# Design review: a minibinder for ribosomal protein uL23

The starting design is a helical minibinder of 93 residues that lays its third helix across the strands of its target, large ribosomal subunit protein uL23.

Target sequence: MKAYDIIVSPMLTEKTNTQRESINVYVFKVNKRANKKEVGAAIKELFNVTPVSCNLLNIKSKAKVVVSRRGYPIGKGKTSSWKKAYVYLKKEDKIDIF

Starting design: SPEVDEDYVDLLMDFLENVAGVEDVDEDLARELAKVMKRVEDDEEPDVNILIMISIEAGGSLREFVEKLLEYFKKRGVKNYEKYKKVFEELLQ

Modelled complex:
């Protein structure tokens, strides 16, 4: 699976401080089949930075009310499932796509 | 599983949904937080990145998330509250 098939889209960036270090956190929508190692390798290939760590979170489908163009409820559906990746970088590293 | 205390999973789901305001709470997220608690109980260094991830899902800072979590533990009478308080506050400052 190619790196651009693994990393679907950027979502947000945050800076977080702990007692020991400052961490840049980058959140991506990633391929549902991707694992931590694949995400880390894809970030290194696409953005030329090596993550300190990655966490993945599965976002499950949710029931929703589907409405017509006229605003009437016409049934129930589900959001599609997808995966978030939390990519942790050192303060001096950055991904220049936000 | 020996990696998590199952008694905490339901407590943490309540916290995440009703106190922290995390949308789309499911058992997997609560289990990740339970792993943090288990590491503290076992005198192992907890994975602070899990706390950061969940704080982002809650829409607040890491400090705000940790403070809410500790207040919830105290309110609910979580065993070893002082141990969690010490470890989590050290992560912040």
């Amino acid at each position: 699976m190619k790196a651009y098939d693994i990393i679907v889209s950027p979502m947000l960036t945050e800076k977080t401080n702990t007692q020991r270090e400052s961490i840049n956190v980058y959140v991506f929508k990633v391929n549902k089949r991707a694992n931590k190692k694949e995400v880390g390798a894809a970030i290194k290939e696409l953005f030329n930075v090596t993550p300190v760590s990655c966490n993945l979170l599965n976002i499950k489908s949710k029931a929703k009310v589907v409405v017509s163009r006229r605003g009437y409820p016409i049934g129930k559906g589900k959001t599609s499932s997808w995966k978030k990746a939390y990519v942790y970088l050192k303060k001096e590293d950055k991904i220049d796509i936000f | 599983s020996p990696e998590v205390d199952e008694d905490y999973v339901d407590l943490l789901m309540d916290f995440l949904e009703n106190v922290a305001g995390v949308e789309d709470v499911d058992e997997d997220l609560a289990r990740e937080l339970a792993k943090v608690m288990k590491r503290v109980e076992d005198d192992e260094e907890p994975d602070v990145n899990i706390l950061i991830m969940i704080s982002i899902e809650a829409g607040g800072s890491l400090r705000e998330f940790v403070e809410k979590l500790l207040e919830y533990f105290k309110k609910r009478g979580v065993k070893n509250y002082e141990k969690y308080k010490k470890v989590f506050e050290e992560l912040l400052q």

From helix 3, binder Asn49, Ile52, Met53, Ile56 and Glu57 cover a surface that includes target Thr16, Val25, Tyr86 and Tyr88. Binder Leu29 rests against target Leu57, while helices 4 and 5 reach target Thr16 and Gln19. In the binder's loops, Asp24, Asp26 and Glu45 form salt bridges with target Lys62, Lys60 and Arg20, respectively.

Every complex described here is a computed model, and every outcome is a prediction drawn from those models, not a measurement. Each trial makes one substitution in the incumbent, the best binder so far.

Trial 1. Asparagine 49 to histidine alters a helix 3 residue that lies against target Tyr88 and shares a backbone hydrogen bond with it. The variant ranks far worse. It cannot be placed reliably on the target, perhaps because the larger ring is hard to accommodate in this design.

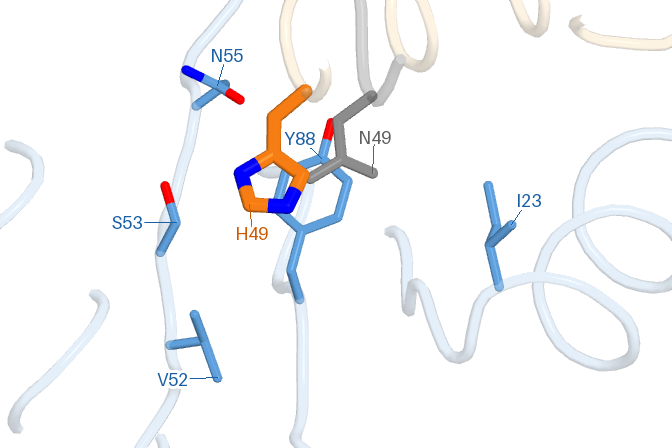
Asparagine 49 (gray) to histidine (orange), with target Ile23, Val52, Ser53, Asn55 and Tyr88 in blue. Throughout, dashed lines are the polar contacts of just the one model drawn; a bond that most other predictions lack is treated as absent in the text.

Trial 2. Tyrosine 72 to phenylalanine removes a hydroxyl from a helix 4 residue with no lasting target contact. Predicted binding is essentially unchanged, and the incumbent stays. Phenylalanine also stays off the target, and the hydroxyl appears dispensable.

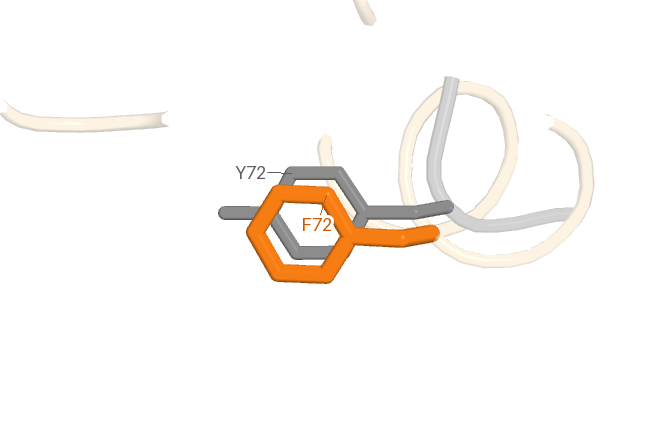
Tyrosine 72 to phenylalanine, with no target residue close enough to draw.

Trial 3. Glutamate 57 to phenylalanine replaces a helix 3 residue that lies against target Leu57 and Tyr86, hydrogen-bonds to that tyrosine and forms a salt bridge with target Lys84. Predicted affinity falls sharply. No dependable binding arrangement emerges, probably because the ring can supply neither polar interaction.

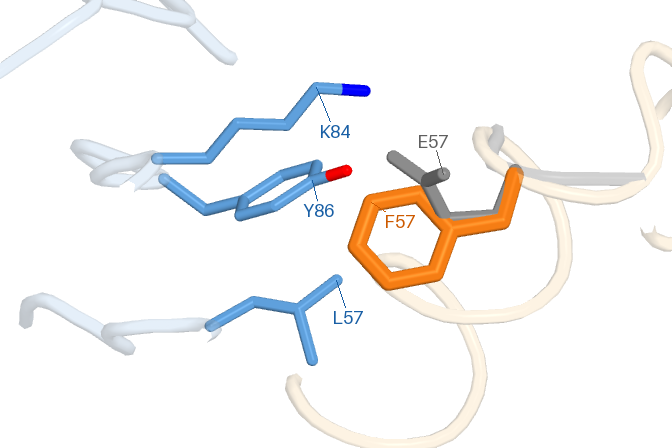
Glutamate 57 to phenylalanine, overlaid on the earlier pose beside target Leu57, Lys84 and Tyr86.

Trial 4. Leucine 91 to serine changes a helix 5 residue whose backbone hydrogen-bonds to that of target Gln19. The substitution is predicted to be very harmful, and the binder's placement becomes uncertain. Serine has the same backbone groups, so the leucine side chain may be what holds this helix in position.

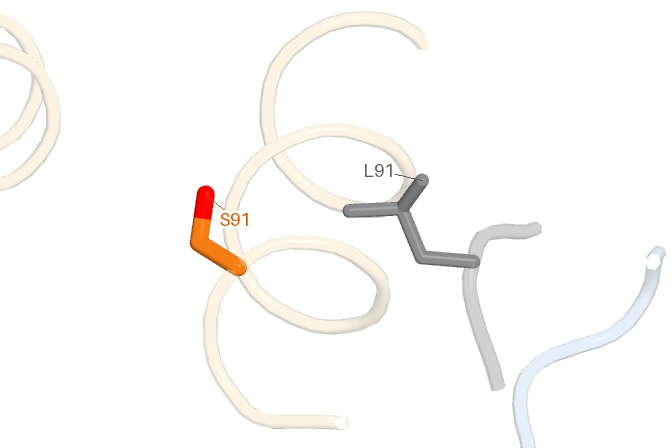
Leucine 91 to serine, overlaid on the earlier pose, with no target residue near enough to show.

Trial 5. Glutamate 90 to leucine removes a charge from helix 5 where it grazes target Gln19. This design ranks worse. The leucine makes no stable target contact, and binder Leu91 loses its backbone bond to Gln19, suggesting that the helix end shifts.

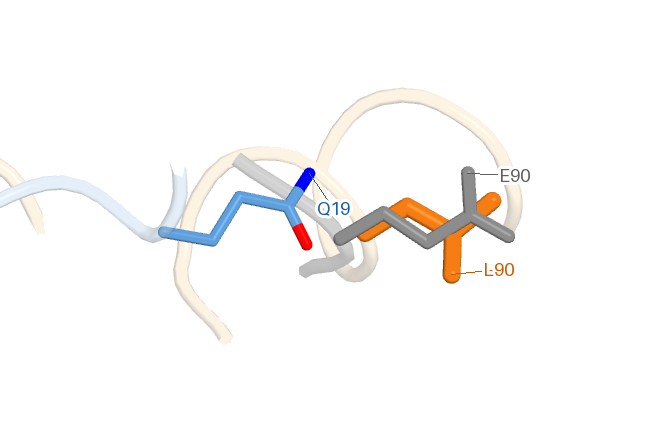
Glutamate 90 to leucine, beside target Gln19.

Trial 6. Leucine 92 to alanine shortens another helix 5 residue in marginal contact with target Gln19. Predicted binding is reduced. Alanine does not engage the target, the backbone bond from binder Leu91 disappears, and binder Ile52 leaves target Tyr88. The leucine's bulk may help seat the binder.

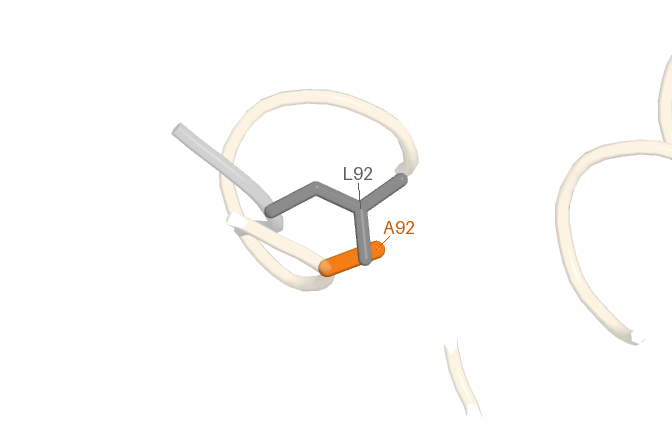
Leucine 92 to alanine, with no target residue within drawing range.

Trial 7. Methionine 53 to glutamate puts a charge where helix 3 rests on target Tyr86. Predicted affinity falls steeply. The model finds no convincing placement, plausibly because burying a carboxylate against an aromatic ring is costly.

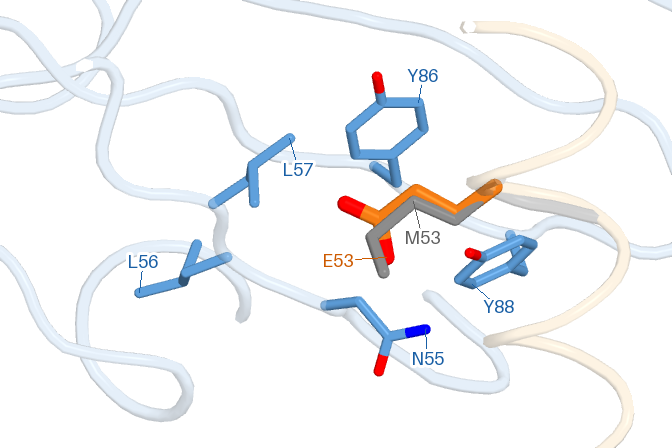
Methionine 53 to glutamate, overlaid on the earlier pose near target Asn55, Leu57, Tyr86 and Tyr88.

Trial 8. Glycine 60 to leucine adds a side chain to a binder loop that has no persistent target contact at this position. The variant ranks better and becomes the incumbent. Leu60 also stays off the target, but binder Met53 gains contact with target Asn55 while binder Ile52 loses target Tyr88. A less flexible loop may reseat helix 3.

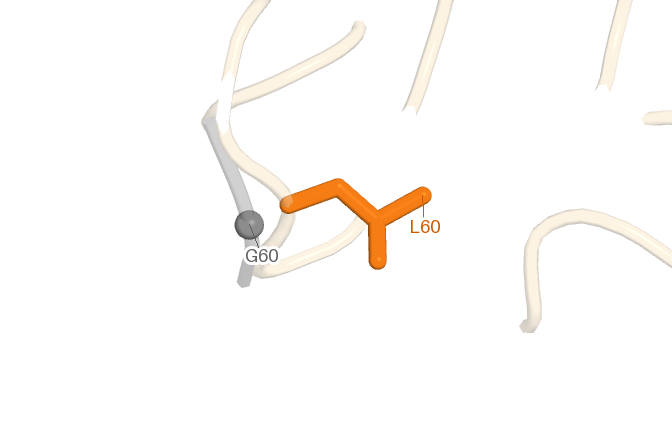
Glycine 60 to leucine, with no target residue close enough to draw.

Trial 9. Proline 46 to leucine changes a loop residue just before helix 3 that does not engage the target. It is predicted to impair binding severely. The complex has no reliable arrangement, so proline's rigidity may help organize the approach to that helix.

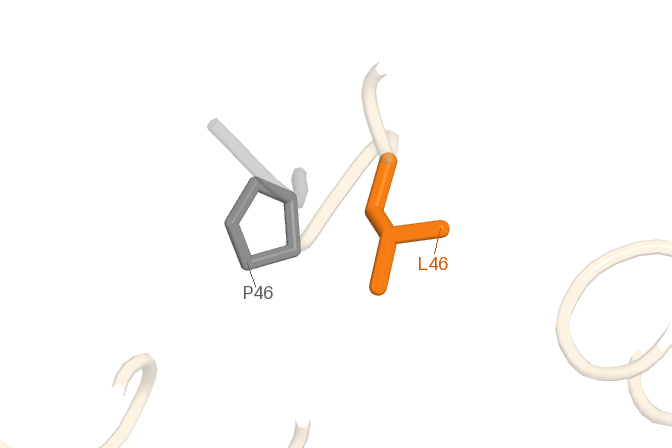
Proline 46 to leucine, with no target residue near enough to show.

Trial 10. Leucine 62 to tyrosine enlarges the helix 4 residue that meets target Thr16. The result ranks worse. Tyrosine reaches target Thr16 and Thr18, but binder Ile56 loses target Leu12, and binder Leu91 loses its bond to target Gln19. The ring may displace neighboring parts of the interface.

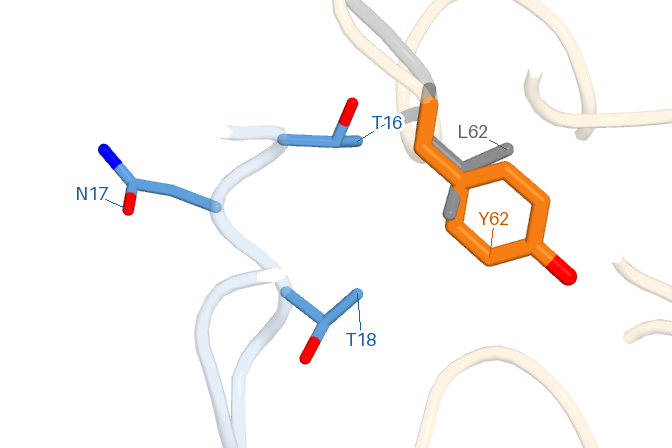
Leucine 62 to tyrosine, with target Thr16, Asn17 and Thr18.

Trial 11. Asparagine 49 to histidine is made in the Leu60 incumbent, where the asparagine hydrogen-bonds to target Ser53 as well as contacting target Tyr88. Predicted binding is improved, and His49 is carried forward. It preserves those interactions, including the backbone bond to Tyr88, and its added contact with target Val52 likely helps. Only Leu60 separates this variant from that of trial 1, so the loop change appears to make histidine favorable.

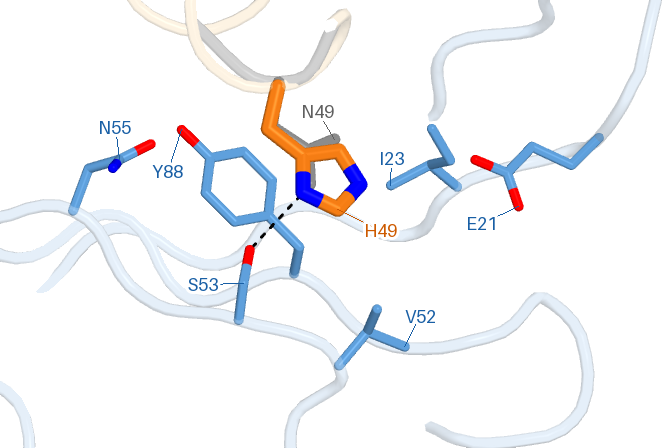
Asparagine 49 to histidine, with target Glu21, Ile23, Val52, Ser53, Asn55 and Tyr88.

Trial 12. Isoleucine 54 to leucine reshapes a helix 3 residue with no sustained target contact. Predicted affinity rises, making this the new incumbent. Leu54 remains off the interface, while binder Asp26 trades packing against target Lys60 for a salt bridge. Leucine's greater helix propensity may contribute, though the contacts give no clear explanation.

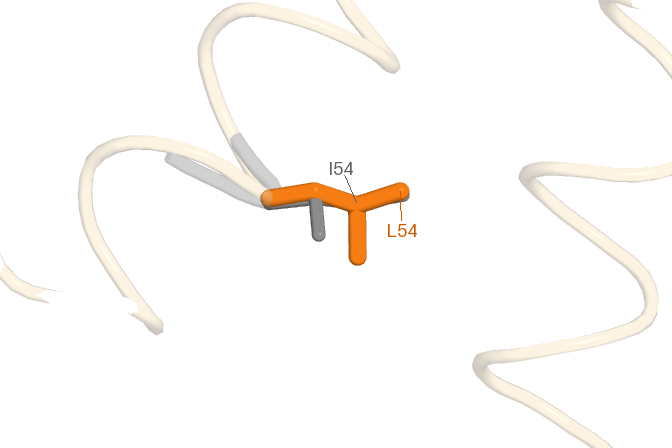
Isoleucine 54 to leucine, with no target residue within drawing range.

Trial 13. Valine 48 to histidine places a larger, polar group where helix 3 brushes target Thr18. The design ranks far worse. Histidine finds no stable target partner, and the salt bridge from binder Glu45 to target Arg20 is lost. Among other shifts, binder Ile52 moves from target Thr16 to Ile23 and binder Met53 leaves target Leu57, suggesting a displaced helix.

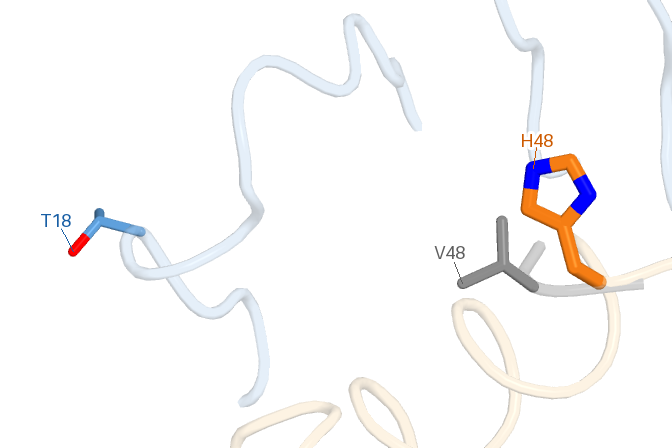
Valine 48 to histidine, beside target Thr18.

Trial 14. Isoleucine 52 to leucine moves a branch in the helix 3 side chain that sits on target Thr16. Predicted binding is greatly reduced. Leucine touches target Thr16, Ile23 and Val25, and binder His49 also gains Ile23, while binder Gln93 loses target Gln19. These contacts do not explain so large a drop, though isoleucine's shape may matter.

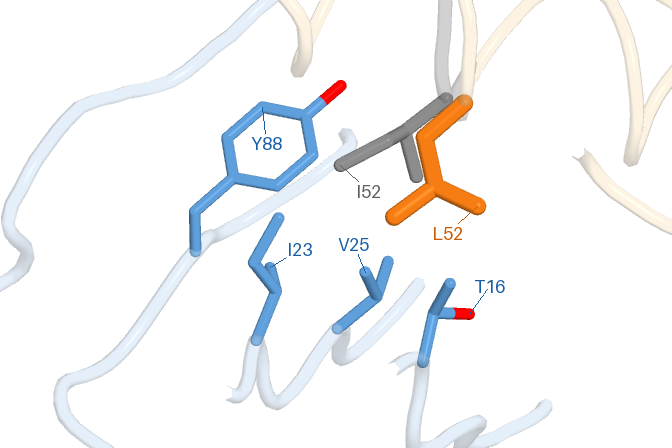
Isoleucine 52 to leucine, with target Thr16, Ile23, Val25 and Tyr88.

Trial 15. Leucine 62 to phenylalanine brings a nonpolar ring to the contact with target Thr16. The substitution is predicted to be harmful. Like tyrosine, it reaches target Thr16 and Thr18, but with no losses elsewhere. Aromatic bulk, more than the hydroxyl, seems the common problem.

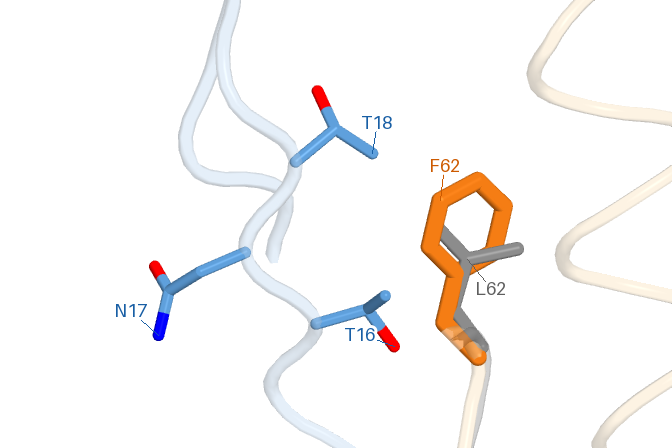
Leucine 62 to phenylalanine, with target Thr16, Asn17 and Thr18.

Trial 16. Histidine 49 to asparagine restores the original residue at the contact with target Val52, Ser53 and Tyr88. Predicted affinity falls a long way. Asparagine retains only the Tyr88 interactions, and binder Ile56 loses target Leu12, supporting the inference that histidine anchors helix 3 in this design.

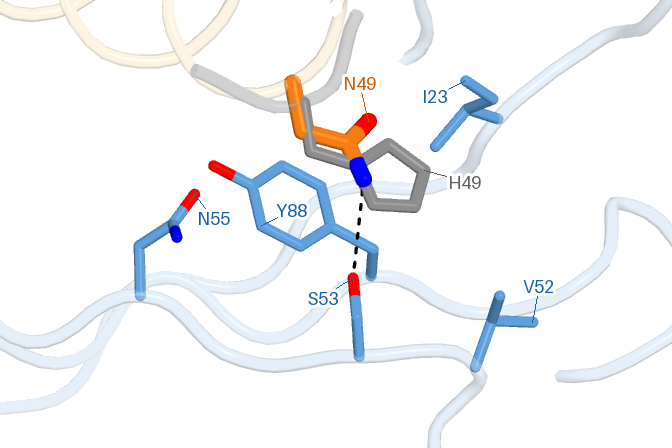
Histidine 49 to asparagine, with target Ile23, Val52, Ser53, Asn55 and Tyr88.

Trial 17. Glutamine 93 to lysine gives a positive side chain to the binder's C-terminal residue, which leans on target Gln19. It ranks worse. Lysine keeps that contact, but binder Met53 loses target Leu57. Added positive charge may suit this basic target poorly.

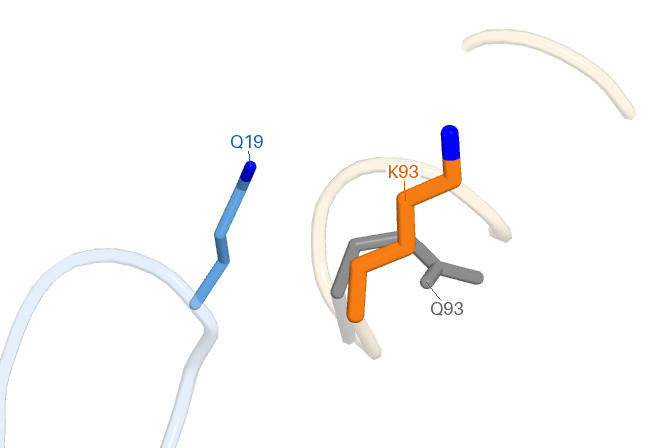
Glutamine 93 to lysine, beside target Gln19.

The best design is the incumbent from trial 12, which carries glycine 60 to leucine, asparagine 49 to histidine and isoleucine 54 to leucine. It ranks far better than the start, and its interface is modeled with confidence.

Final design: SPEVDEDYVDLLMDFLENVAGVEDVDEDLARELAKVMKRVEDDEEPDVHILIMLSIEAGLSLREFVEKLLEYFKKRGVKNYEKYKKVFEELLQ

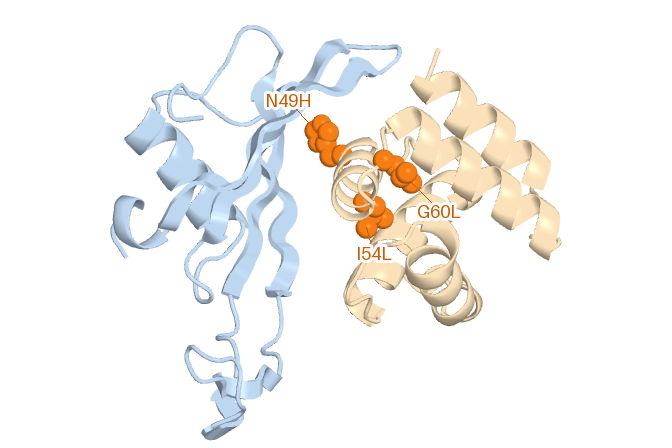
The final complex, with the target pale blue, the binder pale orange and the side chains that differ from the start as orange spheres.

The predictions favor a helix that lies across the target's strands with a nonpolar middle and polar anchors at either end. In the middle, binder Ile52 meets target Thr16, binder Met53 covers target Asn55, Leu57 and Tyr86, and binder Ile56 covers target Leu12, Glu14, Val25 and Tyr86. One anchor is binder Glu57, paired with target Lys84 and Tyr86. The other is binder His49, against target Val52, Ser53 and Tyr88, and it is favored only in the designs carrying Leu60. At the edges, the models retain a backbone bond from binder Leu91 to target Gln19, along with acidic loop residues facing target Arg20, Lys60 and Lys62, although those acids and Ile56 are untested by substitution.

Among the binder's supporting positions, the predictions favor Pro46, Val48, Leu54, Leu60, Leu62 and the original residues 90 to 93. They disfavor glutamate at 53, phenylalanine at 57, leucine at 52 and aromatic rings at 62. Reaching more of the target does not by itself improve predicted binding, and a substitution disfavored in one design can deserve another trial once the scaffold has changed.